# A nanobody on the Trp32 face of thioredoxin: what does each side chain do?

What does a binder need when the surface in front of it is mostly greasy, with only a little charge? That is the problem here. The target is thioredoxin from Chloroflexota, an enzyme that reduces disulfide bonds in other proteins. The site offers the broad ring of Trp32 beside Cys33 and Pro35, a hydrophobic stretch including Met65, Val69, Met74 and Val76, and the edge formed by Ile92, Gly93 and Tyr94. Close to Trp32 sits an acid, Asp62.

The binder is a nanobody, which meets the target with its three variable loops (CDR1, CDR2 and CDR3) and part of its framework. Residues are numbered sequentially along each chain. Every structure and outcome below is a model's computed prediction: plausible, but not tested by experiment.

Target sequence: MVAELNHISDDTFEAQVIEAEQPVLVDFGADWCHPCRQLDPIVSELADELHGKVKVAKFNIDTNMKTPVRYGVMGVPTLILFINGEDRERVIGYQSKKRILAQLEPHLKQS

Starting nanobody: QVQLVESGGGLVQAGGSLRLSCAASGFIESINHAYWYRQAPGKEREWVAAIDLRDGSTRYADSVKGRFTISRDNAKNTVYLQMNSLKPEDTAVYYCNVLQQLSENMFRFYWGQGTQVTVSA

Folding the sequences together gives this model.
């Protein structure tokens, strides 16, 4: 079963990511971004596998560039793991689920 | 590797018009999307207009619809913002932003340094 992902924007980022009690993995992308669409099924699988440990959310940078500028997002797709409101890890560009998990897992042992 | 230079800003009275230009240079292949943003004093950067350079489709923030027009000249590698019926609320530094497809796996963002638009009452 593929869970529906929460969509966040510049207006909701503080409440849904910075103030979140659990880690949040934010998928920065855009509707027109082909590699972002290729990453979508992988992000959905991550949301299922990390359910209860990490909140996974999508951020559409199209018309919402305040947050990308604030966090130095220089391209899409970019995944950023936020823990206690701090950006702790990022995965830049399309990557396999295995490589994404390898980058994220060291940060999740202390959640 | 992409350089963007905005120009065409200045001082204009309310009701007036300006045309902004964003000229791209450097390695400019595969630039597919262009945007105008603006940042007023004490505020954060906000989106104004967008153009898909592949098909020419355009989009506008509600606050500028009917007054501003984004366009392109592919031969000059330049994107324009025609601003009509200007209001004091349009006062801001205007930034050009483009997105380049670097690979099958990634798009990269580029920003210009901005051009000041000041609209007096």
């Amino acid at each position: 079963m593929v869970a529906e992902l929460n969509h966040i924007s510049d207006d909701t980022f503080e409440a849904q990511v910075i103030e979140a009690e659990q880690p949040v993995l934010v998928d920065f992308g855009a509707d027109w971004c082909h590699p972002c669409r290729q990453l979508d099924p992988i992000v959905s699988e991550l949301a299922d596998e990390l359910h209860g440990k990490v909140k996974v959310a999508k951020f559409n940078i199209d018309t919402n560039m305040k947050t990308p500028v604030r966090y130095g997002v220089m391209g899409v797709p970019t995944l950023i793991l936020f823990i206690n409101g701090e950006d702790r890890e990022r995965v830049i560009g399309y990557q396999s689920k295995k490589r994404i998990l390898a980058q994220l897992e060291p940060h999740l042992k202390q959640s | 590797q992409v350089q963007l230079v905005e120009s065409g800003g200045g001082l204009v009275q309310a009701g007036g018009s300006l045309r902004l230009s964003c000229a791209a240079s450097g390695f400019i292949e595969s630039i597919n999307h262009a945007y105008w943003y603006r940042q007023a004093p004490g505020k954060e950067r906000e989106w104004v207009a967008a153009i898909d350079l592949r098909d020419g489709s355009t989009r506008y923030a509600d606050s500028v619809k009917g007054r501003f027009t984004i366009s392109r000249d592919n031969a000059k590698n330049t994107v324009y913002l025609q601003m009509n019926s200007l209001k004091p609320e349009d006062t801001a530094v205007y930034y050009c932003n483009v997105l380049q497809q670097l690979s099958e796996n990634m798009f990269r963002f580029y920003w210009g340094q901005g051009t000041q638009v000041t609209v007096s009452a």

Each step mutates the best design so far and is judged against it.

## 1. Positions 33 and 104

In a hypothetical where the starting design acquires two mutations, His33 to Ile in CDR1 and Glu104 to Pro in CDR3, which direction would binding move? The binder's His33 lies against the target's Trp32, while Glu104 only grazes Pro35 and Gln38.

Prediction: downward, most likely, and by a large margin. Neither new residue settles into a reliable position against the target. Ile33 gives up an aromatic, polar ring and Pro104 gives up a charge, but the pair cannot show which loss matters more. The starting design stays the best so far.

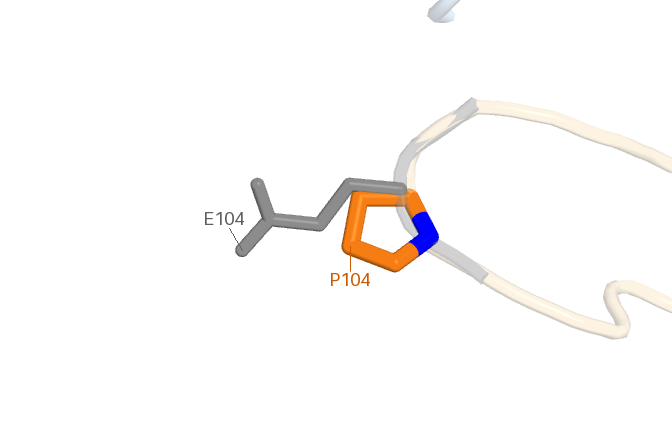
Close-up of Glu104 to Pro, with the old side chain gray and the new one orange; target residues would be blue, but none is close enough to be drawn. Here and below, any dashes link polar atoms that lie close in one sampled model; some don't hold up in repeat predictions, and the text doesn't count them.

## 2. Position 33

In the computational model, does His33 to Glu tighten or loosen the complex with the target? This CDR1 histidine rests on the target's Trp32, and the mutation puts an acid in its place.

Prediction: it loosens the complex. Glu33 keeps only a marginal touch on Trp32. A likely reason is charge: a negative side chain gains little from an aromatic ring and sits in the neighborhood of the target's own acid, Asp62. The mutation is not carried forward.

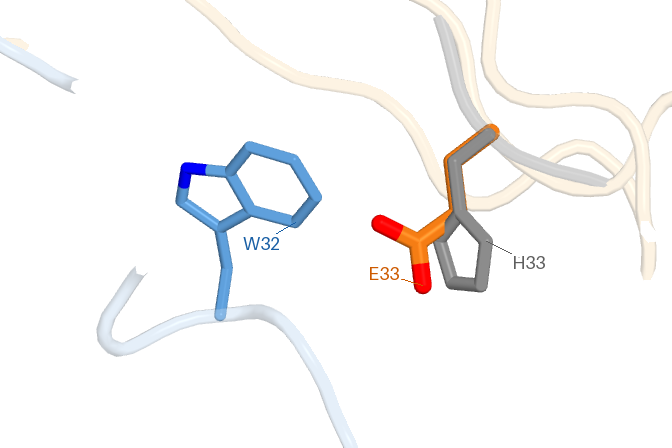
Close-up of His33 to Glu, the old binder laid onto the new pose, with the target's Trp32.

## 3. Positions 105 and 107

Were the binder to carry Asn105 to Asp and Phe107 to Leu, both in CDR3, how would it fare against the target relative to the best design so far? Asn105 packs against the target's Tyr94 and shares a backbone-to-backbone hydrogen bond with it. Phe107 covers Trp32, Cys33 and Pro35, and its backbone bonds to that of Val76.

Prediction: likely better, and this becomes the best design so far. Asp105 keeps both contacts with Tyr94. Leu107 keeps Trp32, Pro35 and the backbone bond, but lets go of Cys33. These contacts do not explain the gain, and the pair does not say which mutation brings it.

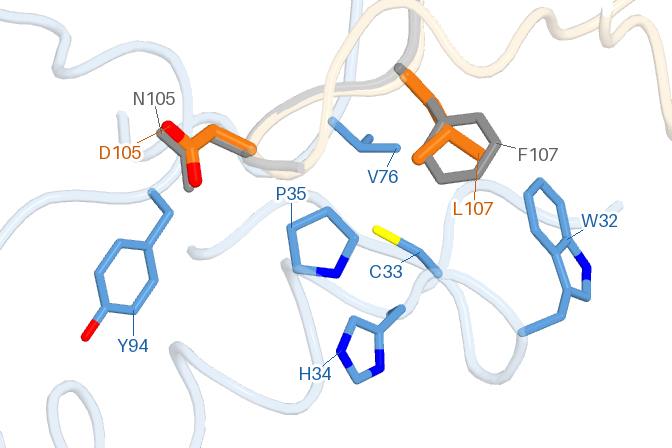
Close-up of Asn105 to Asp and Phe107 to Leu, with the target's Trp32, Cys33, His34, Pro35, Val76 and Tyr94.

## 4. Position 109

In a hypothetical where the best design so far acquires Phe109 to Pro, which direction would binding move? This CDR3 phenylalanine is buried among the target's Ile61, Met65, Val73, Met74, Gly75 and Val76, and its backbone hydrogen-bonds to that of Met74.

Prediction: downward, most likely, and far. Pro109 finds no dependable place on the target. The likely reason is size: proline is much smaller than phenylalanine and has no aromatic ring to fill a greasy site. The best design so far is unchanged.

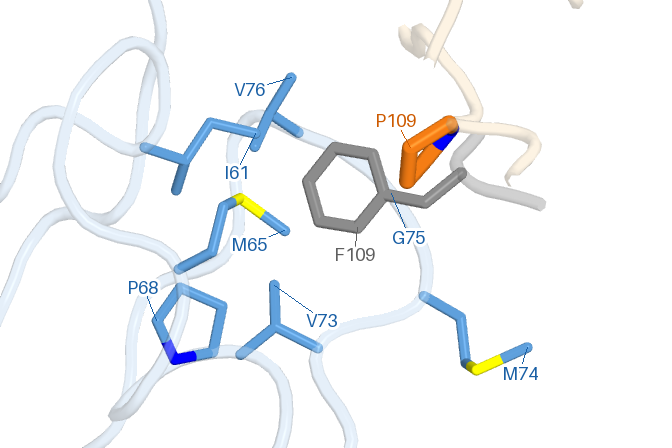
Close-up of Phe109 to Pro, with the target's Ile61, Met65, Pro68, Val73, Met74, Gly75 and Val76.

## 5. Positions 59 and 109

In the computational model, do Arg59 to Phe in CDR2 and Phe109 to Ile in CDR3 tighten or loosen the complex with the target? Arg59 forms a salt bridge with the target's Asp62, and Phe109 fills the hydrophobic stretch described in the previous step.

Prediction: they loosen it greatly. Phe59 now leans on Trp32, while the binder's Leu99 and Leu107 both lose that same tryptophan. Ile109 keeps its backbone bond to Met74 but no longer reaches Met65, Val73 or Val76. A lost charge pair and a smaller hydrophobic group are both plausible causes, and the step cannot separate them. Neither mutation is kept.

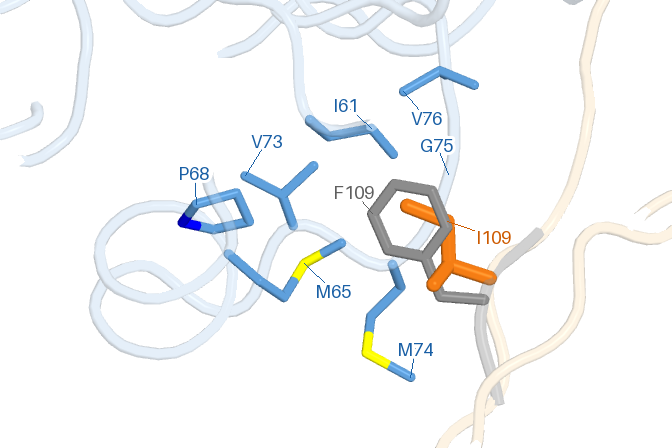
Close-up of Phe109 to Ile, with the target's Ile61, Met65, Pro68, Val73, Met74, Gly75 and Val76.

## 6. Positions 35 and 97

Were the binder to carry Tyr35 to Arg in CDR1 and Asn97 to Arg in CDR3, how would it fare relative to the best design so far? Tyr35 hydrogen-bonds to the target's Asp62, and Asn97 makes only a faint contact with Met65.

Prediction: likely far worse. Yet both arginines form salt bridges with Asp62, and Arg35 also covers Trp32. Elsewhere, the binder's His33 loses Trp32, Glu44 loses Lys66 and Trp47 loses Thr63. The new charge pairs probably do not repay those losses. The best design so far stands.

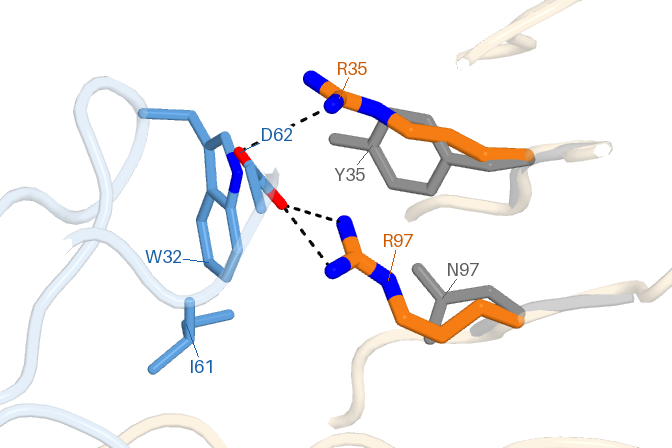
Close-up of Tyr35 to Arg and Asn97 to Arg, the old binder laid onto the new pose, with the target's Trp32, Ile61 and Asp62.

## 7. Position 107

In a hypothetical where the best design so far acquires Leu107 to Ile, which direction would binding move? Leu107, in CDR3, touches the target's Trp32 and Pro35, with a backbone hydrogen bond to Val76.

Prediction: probably nowhere; it stays about level. Ile107 keeps Trp32 and the backbone bond, and trades Pro35 for Cys33 and the side of Val76. The two side chains are equally greasy and the same size, which likely explains the tie. With no gain, leucine stays.

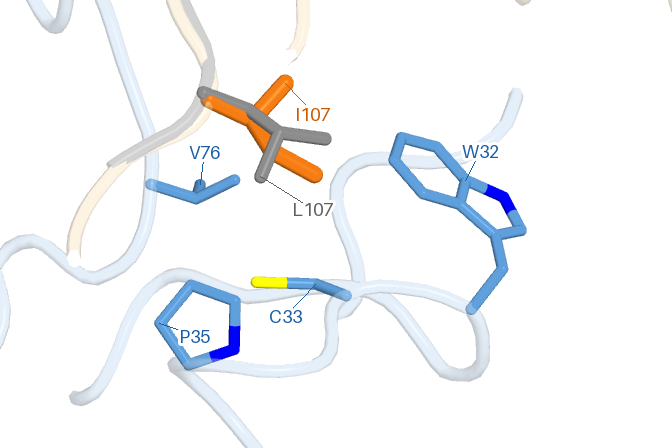
Close-up of Leu107 to Ile, with the target's Trp32, Cys33, Pro35 and Val76.

## 8. Positions 106 and 107

In the computational model, do Met106 to Phe and Leu107 to Phe, neighbors in CDR3, tighten or loosen the complex with the target? Met106 sits against the target's Gly75 and Ile92; Leu107 holds Trp32, Pro35 and the backbone of Val76.

Prediction: they loosen it. Phe106 actually gains Val76 and Gly93, and Phe107 gains Cys33 while keeping its other contacts. The contact list therefore does not explain the result, and the two rings cannot be judged separately here. Met106 and Leu107 remain.

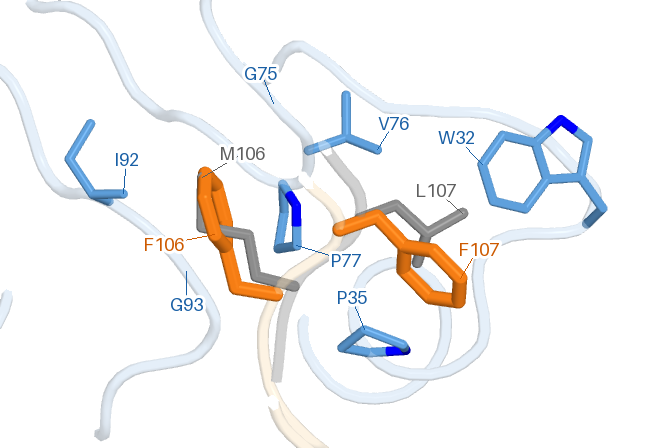
Close-up of Met106 to Phe and Leu107 to Phe, with the target's Trp32, Pro35, Gly75, Val76, Pro77, Ile92 and Gly93.

## 9. Positions 105 and 107

Were the binder to carry Asp105 to Gln and Leu107 to Lys, both in CDR3, how would it fare relative to the best design so far? Asp105 pairs with the target's Tyr94 through backbone and side chain, and Leu107 lies on Trp32 and Pro35 with its backbone bonded to Val76.

Prediction: likely far worse. Neither new residue can be placed with confidence. A charged lysine where a greasy side chain met Trp32 and Pro35 is a likely problem, though the loss of Asp105 may contribute. Both mutations are dropped.

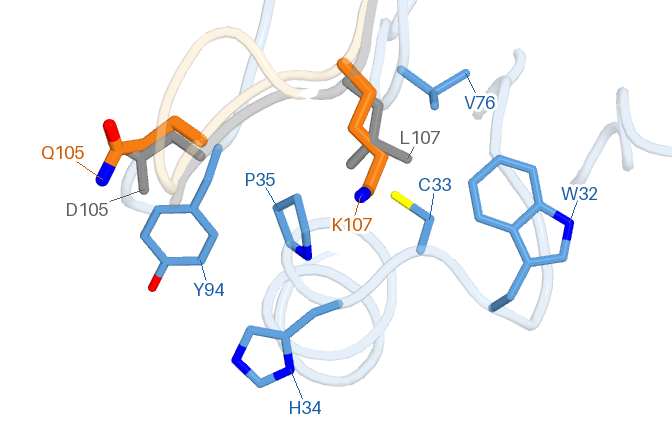
Close-up of Asp105 to Gln and Leu107 to Lys, with the target's Trp32, Cys33, His34, Pro35, Val76 and Tyr94.

## 10. Positions 32 and 33

In a hypothetical where the best design so far acquires Asn32 to Arg and His33 to Lys, side by side in CDR1, which direction would binding move? Asn32 has no lasting contact with the target, and His33 rests on Trp32.

Prediction: upward, most likely, and by a large margin. This is the new best design so far. Lys33 still covers Trp32 and adds a salt bridge to Asp62, while Arg32 touches Trp32 lightly. The binder's Tyr37 and Arg45 now meet Val69, although Tyr35 gives up its bond to Asp62. Positive charge facing an acid is the likely reason, but the mutations arrive together.

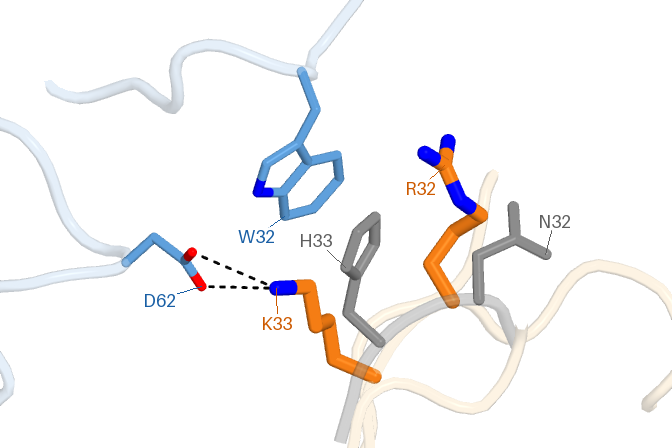
Close-up of Asn32 to Arg and His33 to Lys, with the target's Trp32 and Asp62.

## 11. Positions 105 and 107

In the computational model, do Asp105 to Ile and Leu107 to Lys, both in CDR3, tighten or loosen the complex with the target? As before, Asp105 engages the target's Tyr94, and Leu107 engages Trp32, Pro35 and the backbone of Val76.

Prediction: they loosen it greatly, and neither residue takes up a trustworthy position. Lysine again brings charge to a hydrophobic spot, a likely handicap, but the change at 105 cannot be excluded as a cause. The best design so far is retained.

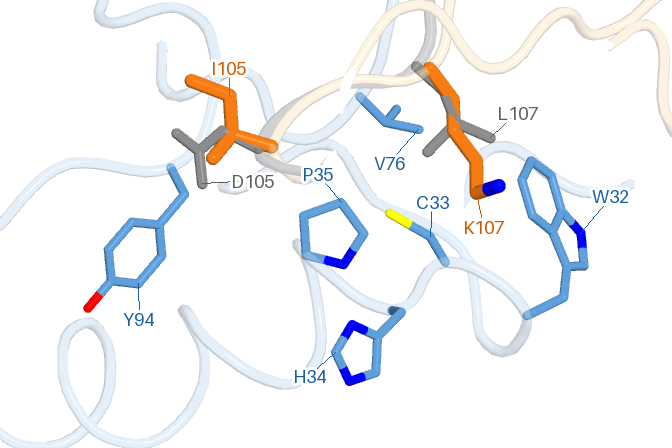
Close-up of Asp105 to Ile and Leu107 to Lys, with the target's Trp32, Cys33, His34, Pro35, Val76 and Tyr94.

## 12. Position 33

Were the binder to carry Lys33 to Glu, how would it fare relative to the best design so far? This CDR1 lysine lies over the target's Trp32 and forms a salt bridge with Asp62.

Prediction: likely far worse. Glu33 has no reliable position on the target. The mutation reverses the charge opposite Asp62, so attraction probably gives way to repulsion. Lysine stays.

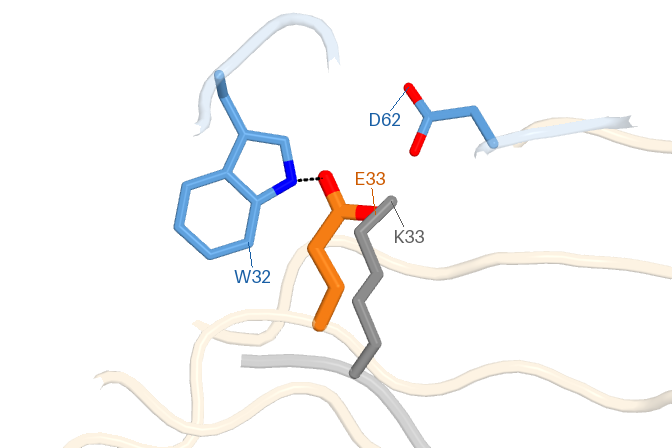
Close-up of Lys33 to Glu, with the target's Trp32 and Asp62.

## 13. Position 107

In a hypothetical where the best design so far acquires Leu107 to Phe, which direction would binding move? The CDR3 leucine touches the target's Trp32 and Pro35, and its backbone bonds to that of Val76.

Prediction: upward, most likely, and phenylalanine is carried forward in the new best design so far. Phe107 keeps all of those contacts and adds Cys33 and the side of Val76, while the binder's neighboring Arg108 comes to rest on Met74. The larger aromatic side chain probably covers more of this greasy patch.

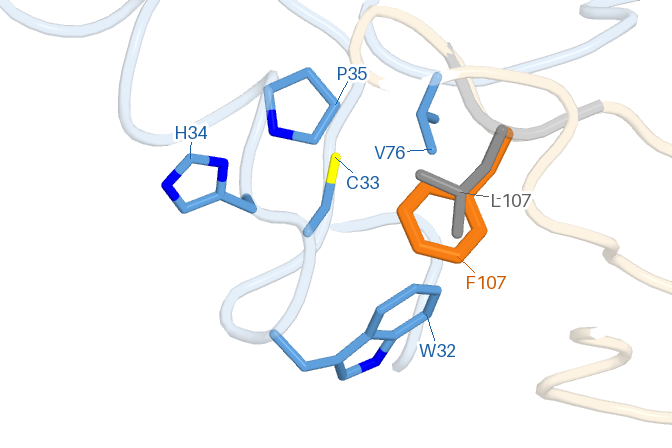
Close-up of Leu107 to Phe, with the target's Trp32, Cys33, His34, Pro35 and Val76.

## 14. Positions 33 and 106

In the computational model, do Lys33 to Glu in CDR1 and Met106 to Tyr in CDR3 tighten or loosen the complex with the target? Lys33 holds Trp32 and Asp62; Met106 sits against Ile92 and Gly93.

Prediction: they loosen it greatly. Tyr106 looks busy, adding Gly75 and Val76 and a side-chain hydrogen bond to the backbone of Gly75. Glu33, however, has no lasting contact, and the binder's Arg32 leaves Trp32. The lost charge pair at 33 is the likely cause, since that mutation alone is also predicted to be harmful; Tyr106 remains unjudged. Neither is kept.

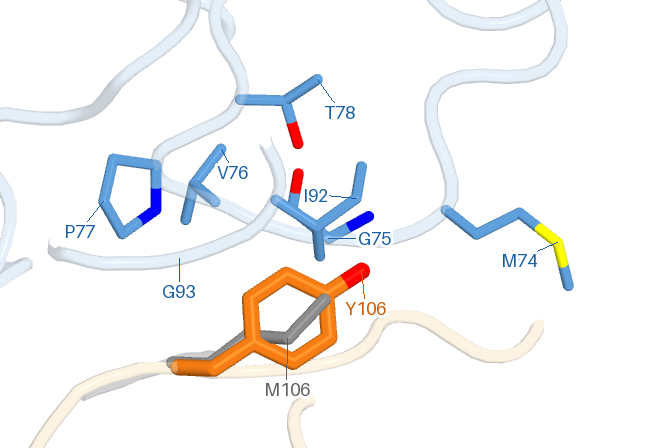
Close-up of Met106 to Tyr, with the target's Met74, Gly75, Val76, Pro77, Thr78, Ile92 and Gly93.

## 15. Position 99

Were the binder to carry Leu99 to Ile, how would it fare relative to the best design so far? Leu99, in CDR3, lies against the target's Trp32.

Prediction: likely far worse, even though Ile99 still touches Trp32. The differences appear elsewhere: the binder's Lys33 loses its salt bridge with Asp62, and Arg32 loses Trp32. Those losses may account for the drop, but the contacts do not show why so small a change in shape would cause them. Leucine stays.

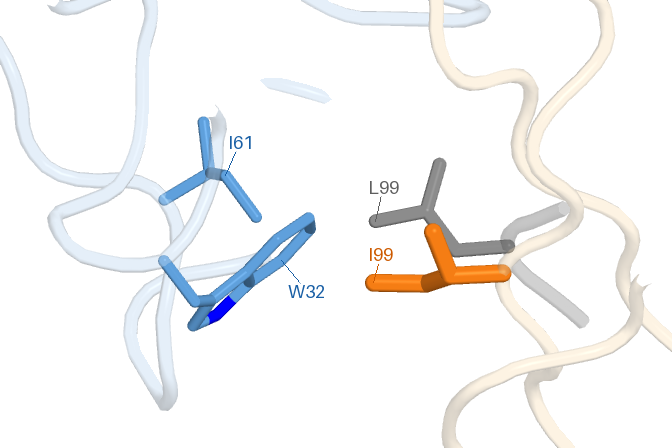
Close-up of Leu99 to Ile, with the target's Trp32 and Ile61.

## 16. Position 109

In a hypothetical where the best design so far acquires Phe109 to Lys, which direction would binding move? Phe109, in CDR3, packs against the target's Met74 and Gly75, with a backbone hydrogen bond to Met74.

Prediction: downward, most likely, and far. Lys109 has no well-defined place at the interface. A charged side chain is probably a poor substitute for an aromatic one among hydrophobic neighbors. Phenylalanine stays.

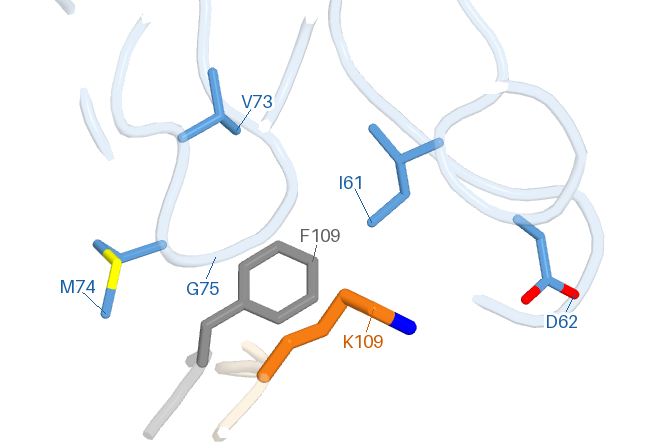
Close-up of Phe109 to Lys, with the target's Ile61, Asp62, Val73, Met74 and Gly75.

## 17. Positions 107 and 109

In the computational model, do Phe107 to Arg and Phe109 to Leu, both in CDR3, tighten or loosen the complex with the target? Phe107 covers Trp32, Cys33, Pro35 and Val76; Phe109 covers Met74 and Gly75. Each also has a backbone hydrogen bond, to Val76 and Met74 respectively.

Prediction: they loosen it greatly, and neither new residue is confidently positioned. Two aromatic groups vanish at once and a charge arrives at 107, so the likely damage cannot be divided between them. Both phenylalanines stay.

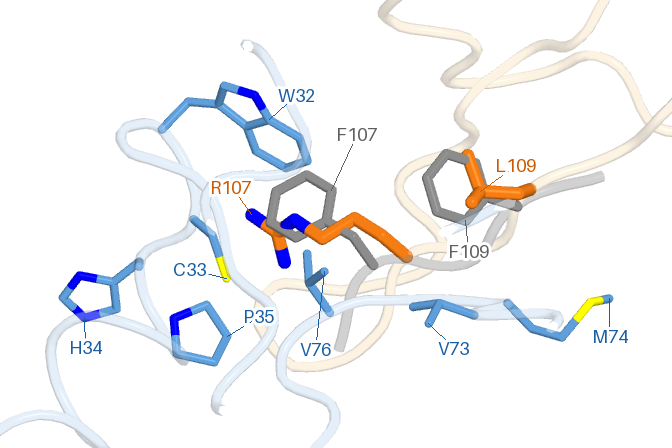
Close-up of Phe107 to Arg and Phe109 to Leu, with the target's Trp32, Cys33, His34, Pro35, Val73, Met74 and Val76.

## 18. Positions 104 and 106

Were the binder to carry Glu104 to Phe and Met106 to Arg, both in CDR3, how would it fare relative to the best design so far? Glu104 only brushes the target's Pro35 and Gln38, while Met106 rests on Ile92 and Gly93.

Prediction: likely far worse, with neither residue reliably placed. Arginine's charge suits the hydrophobic Ile92 poorly, which is a plausible reason, but Phe104 may share the blame. The best design so far is unchanged.

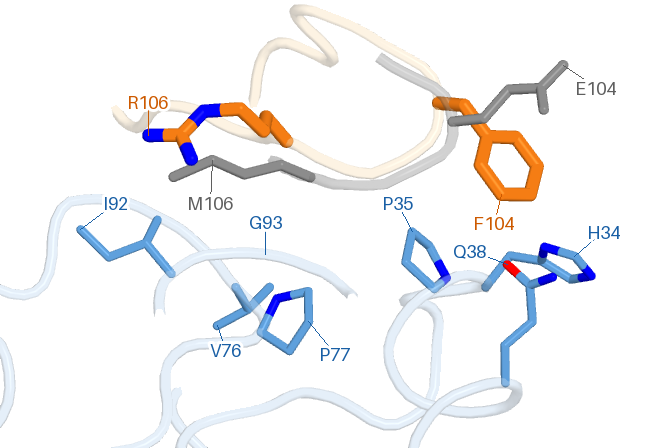
Close-up of Glu104 to Phe and Met106 to Arg, with the target's His34, Pro35, Gln38, Val76, Pro77, Ile92 and Gly93.

## The best design overall

The best design overall is the one reached in step 13. It differs from the starting nanobody by Arg32, Lys33 and Asp105; position 107 has returned to its original phenylalanine. It is predicted to bind far better than the start.

Final nanobody: QVQLVESGGGLVQAGGSLRLSCAASGFIESIRKAYWYRQAPGKEREWVAAIDLRDGSTRYADSVKGRFTISRDNAKNTVYLQMNSLKPEDTAVYYCNVLQQLSEDMFRFYWGQGTQVTVSA

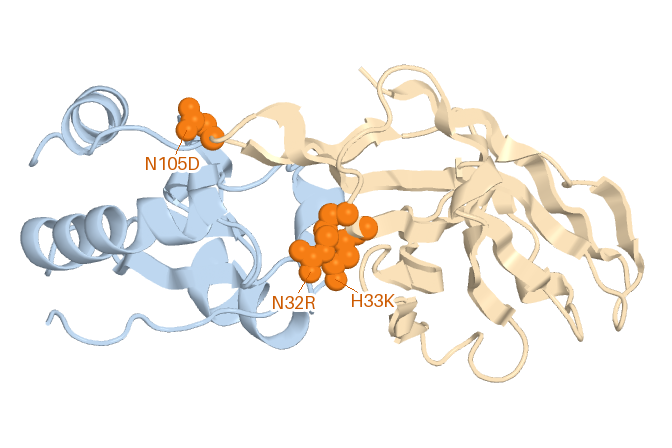
The whole final complex, target pale blue and binder pale orange, with the side chains that differ from the start shown as orange spheres.

## What does this target want from a binder?

At binder position 33, the predictions favor a positive side chain that can cover the target's Trp32 and pair with Asp62. Lysine does both, although it arrives with Arg32. Glutamate fares badly in every trial here, twice on its own. More positive charge is not automatically better: arginines at 35 and 97 both reach Asp62, yet that pair is predicted to be far worse.

In CDR3, position 107 favors a hydrophobic side chain against Trp32 and Pro35. Leucine and isoleucine tie, and phenylalanine improves on leucine when changed alone, but not when Phe106 comes with it. Lysine and arginine fail there, always in company. Position 109 favors phenylalanine beside Met74 and Gly75: proline and lysine each fail alone, while isoleucine and leucine fail only in pairs. Position 99 favors leucine over isoleucine, for reasons the contacts leave unclear.

Other lessons are more tentative. Asp105, beside Tyr94, arrives with Leu107 in an improved design; because leucine later proves weaker than phenylalanine, Asp105 is the likelier contributor. Met106 and Arg59 are best left alone on present evidence, but their replacements are tested only in combination. Above all, the predictions advise against acids near Asp62 and charges in the greasy CDR3 contacts, and they warn that a longer list of contacts does not guarantee a better design.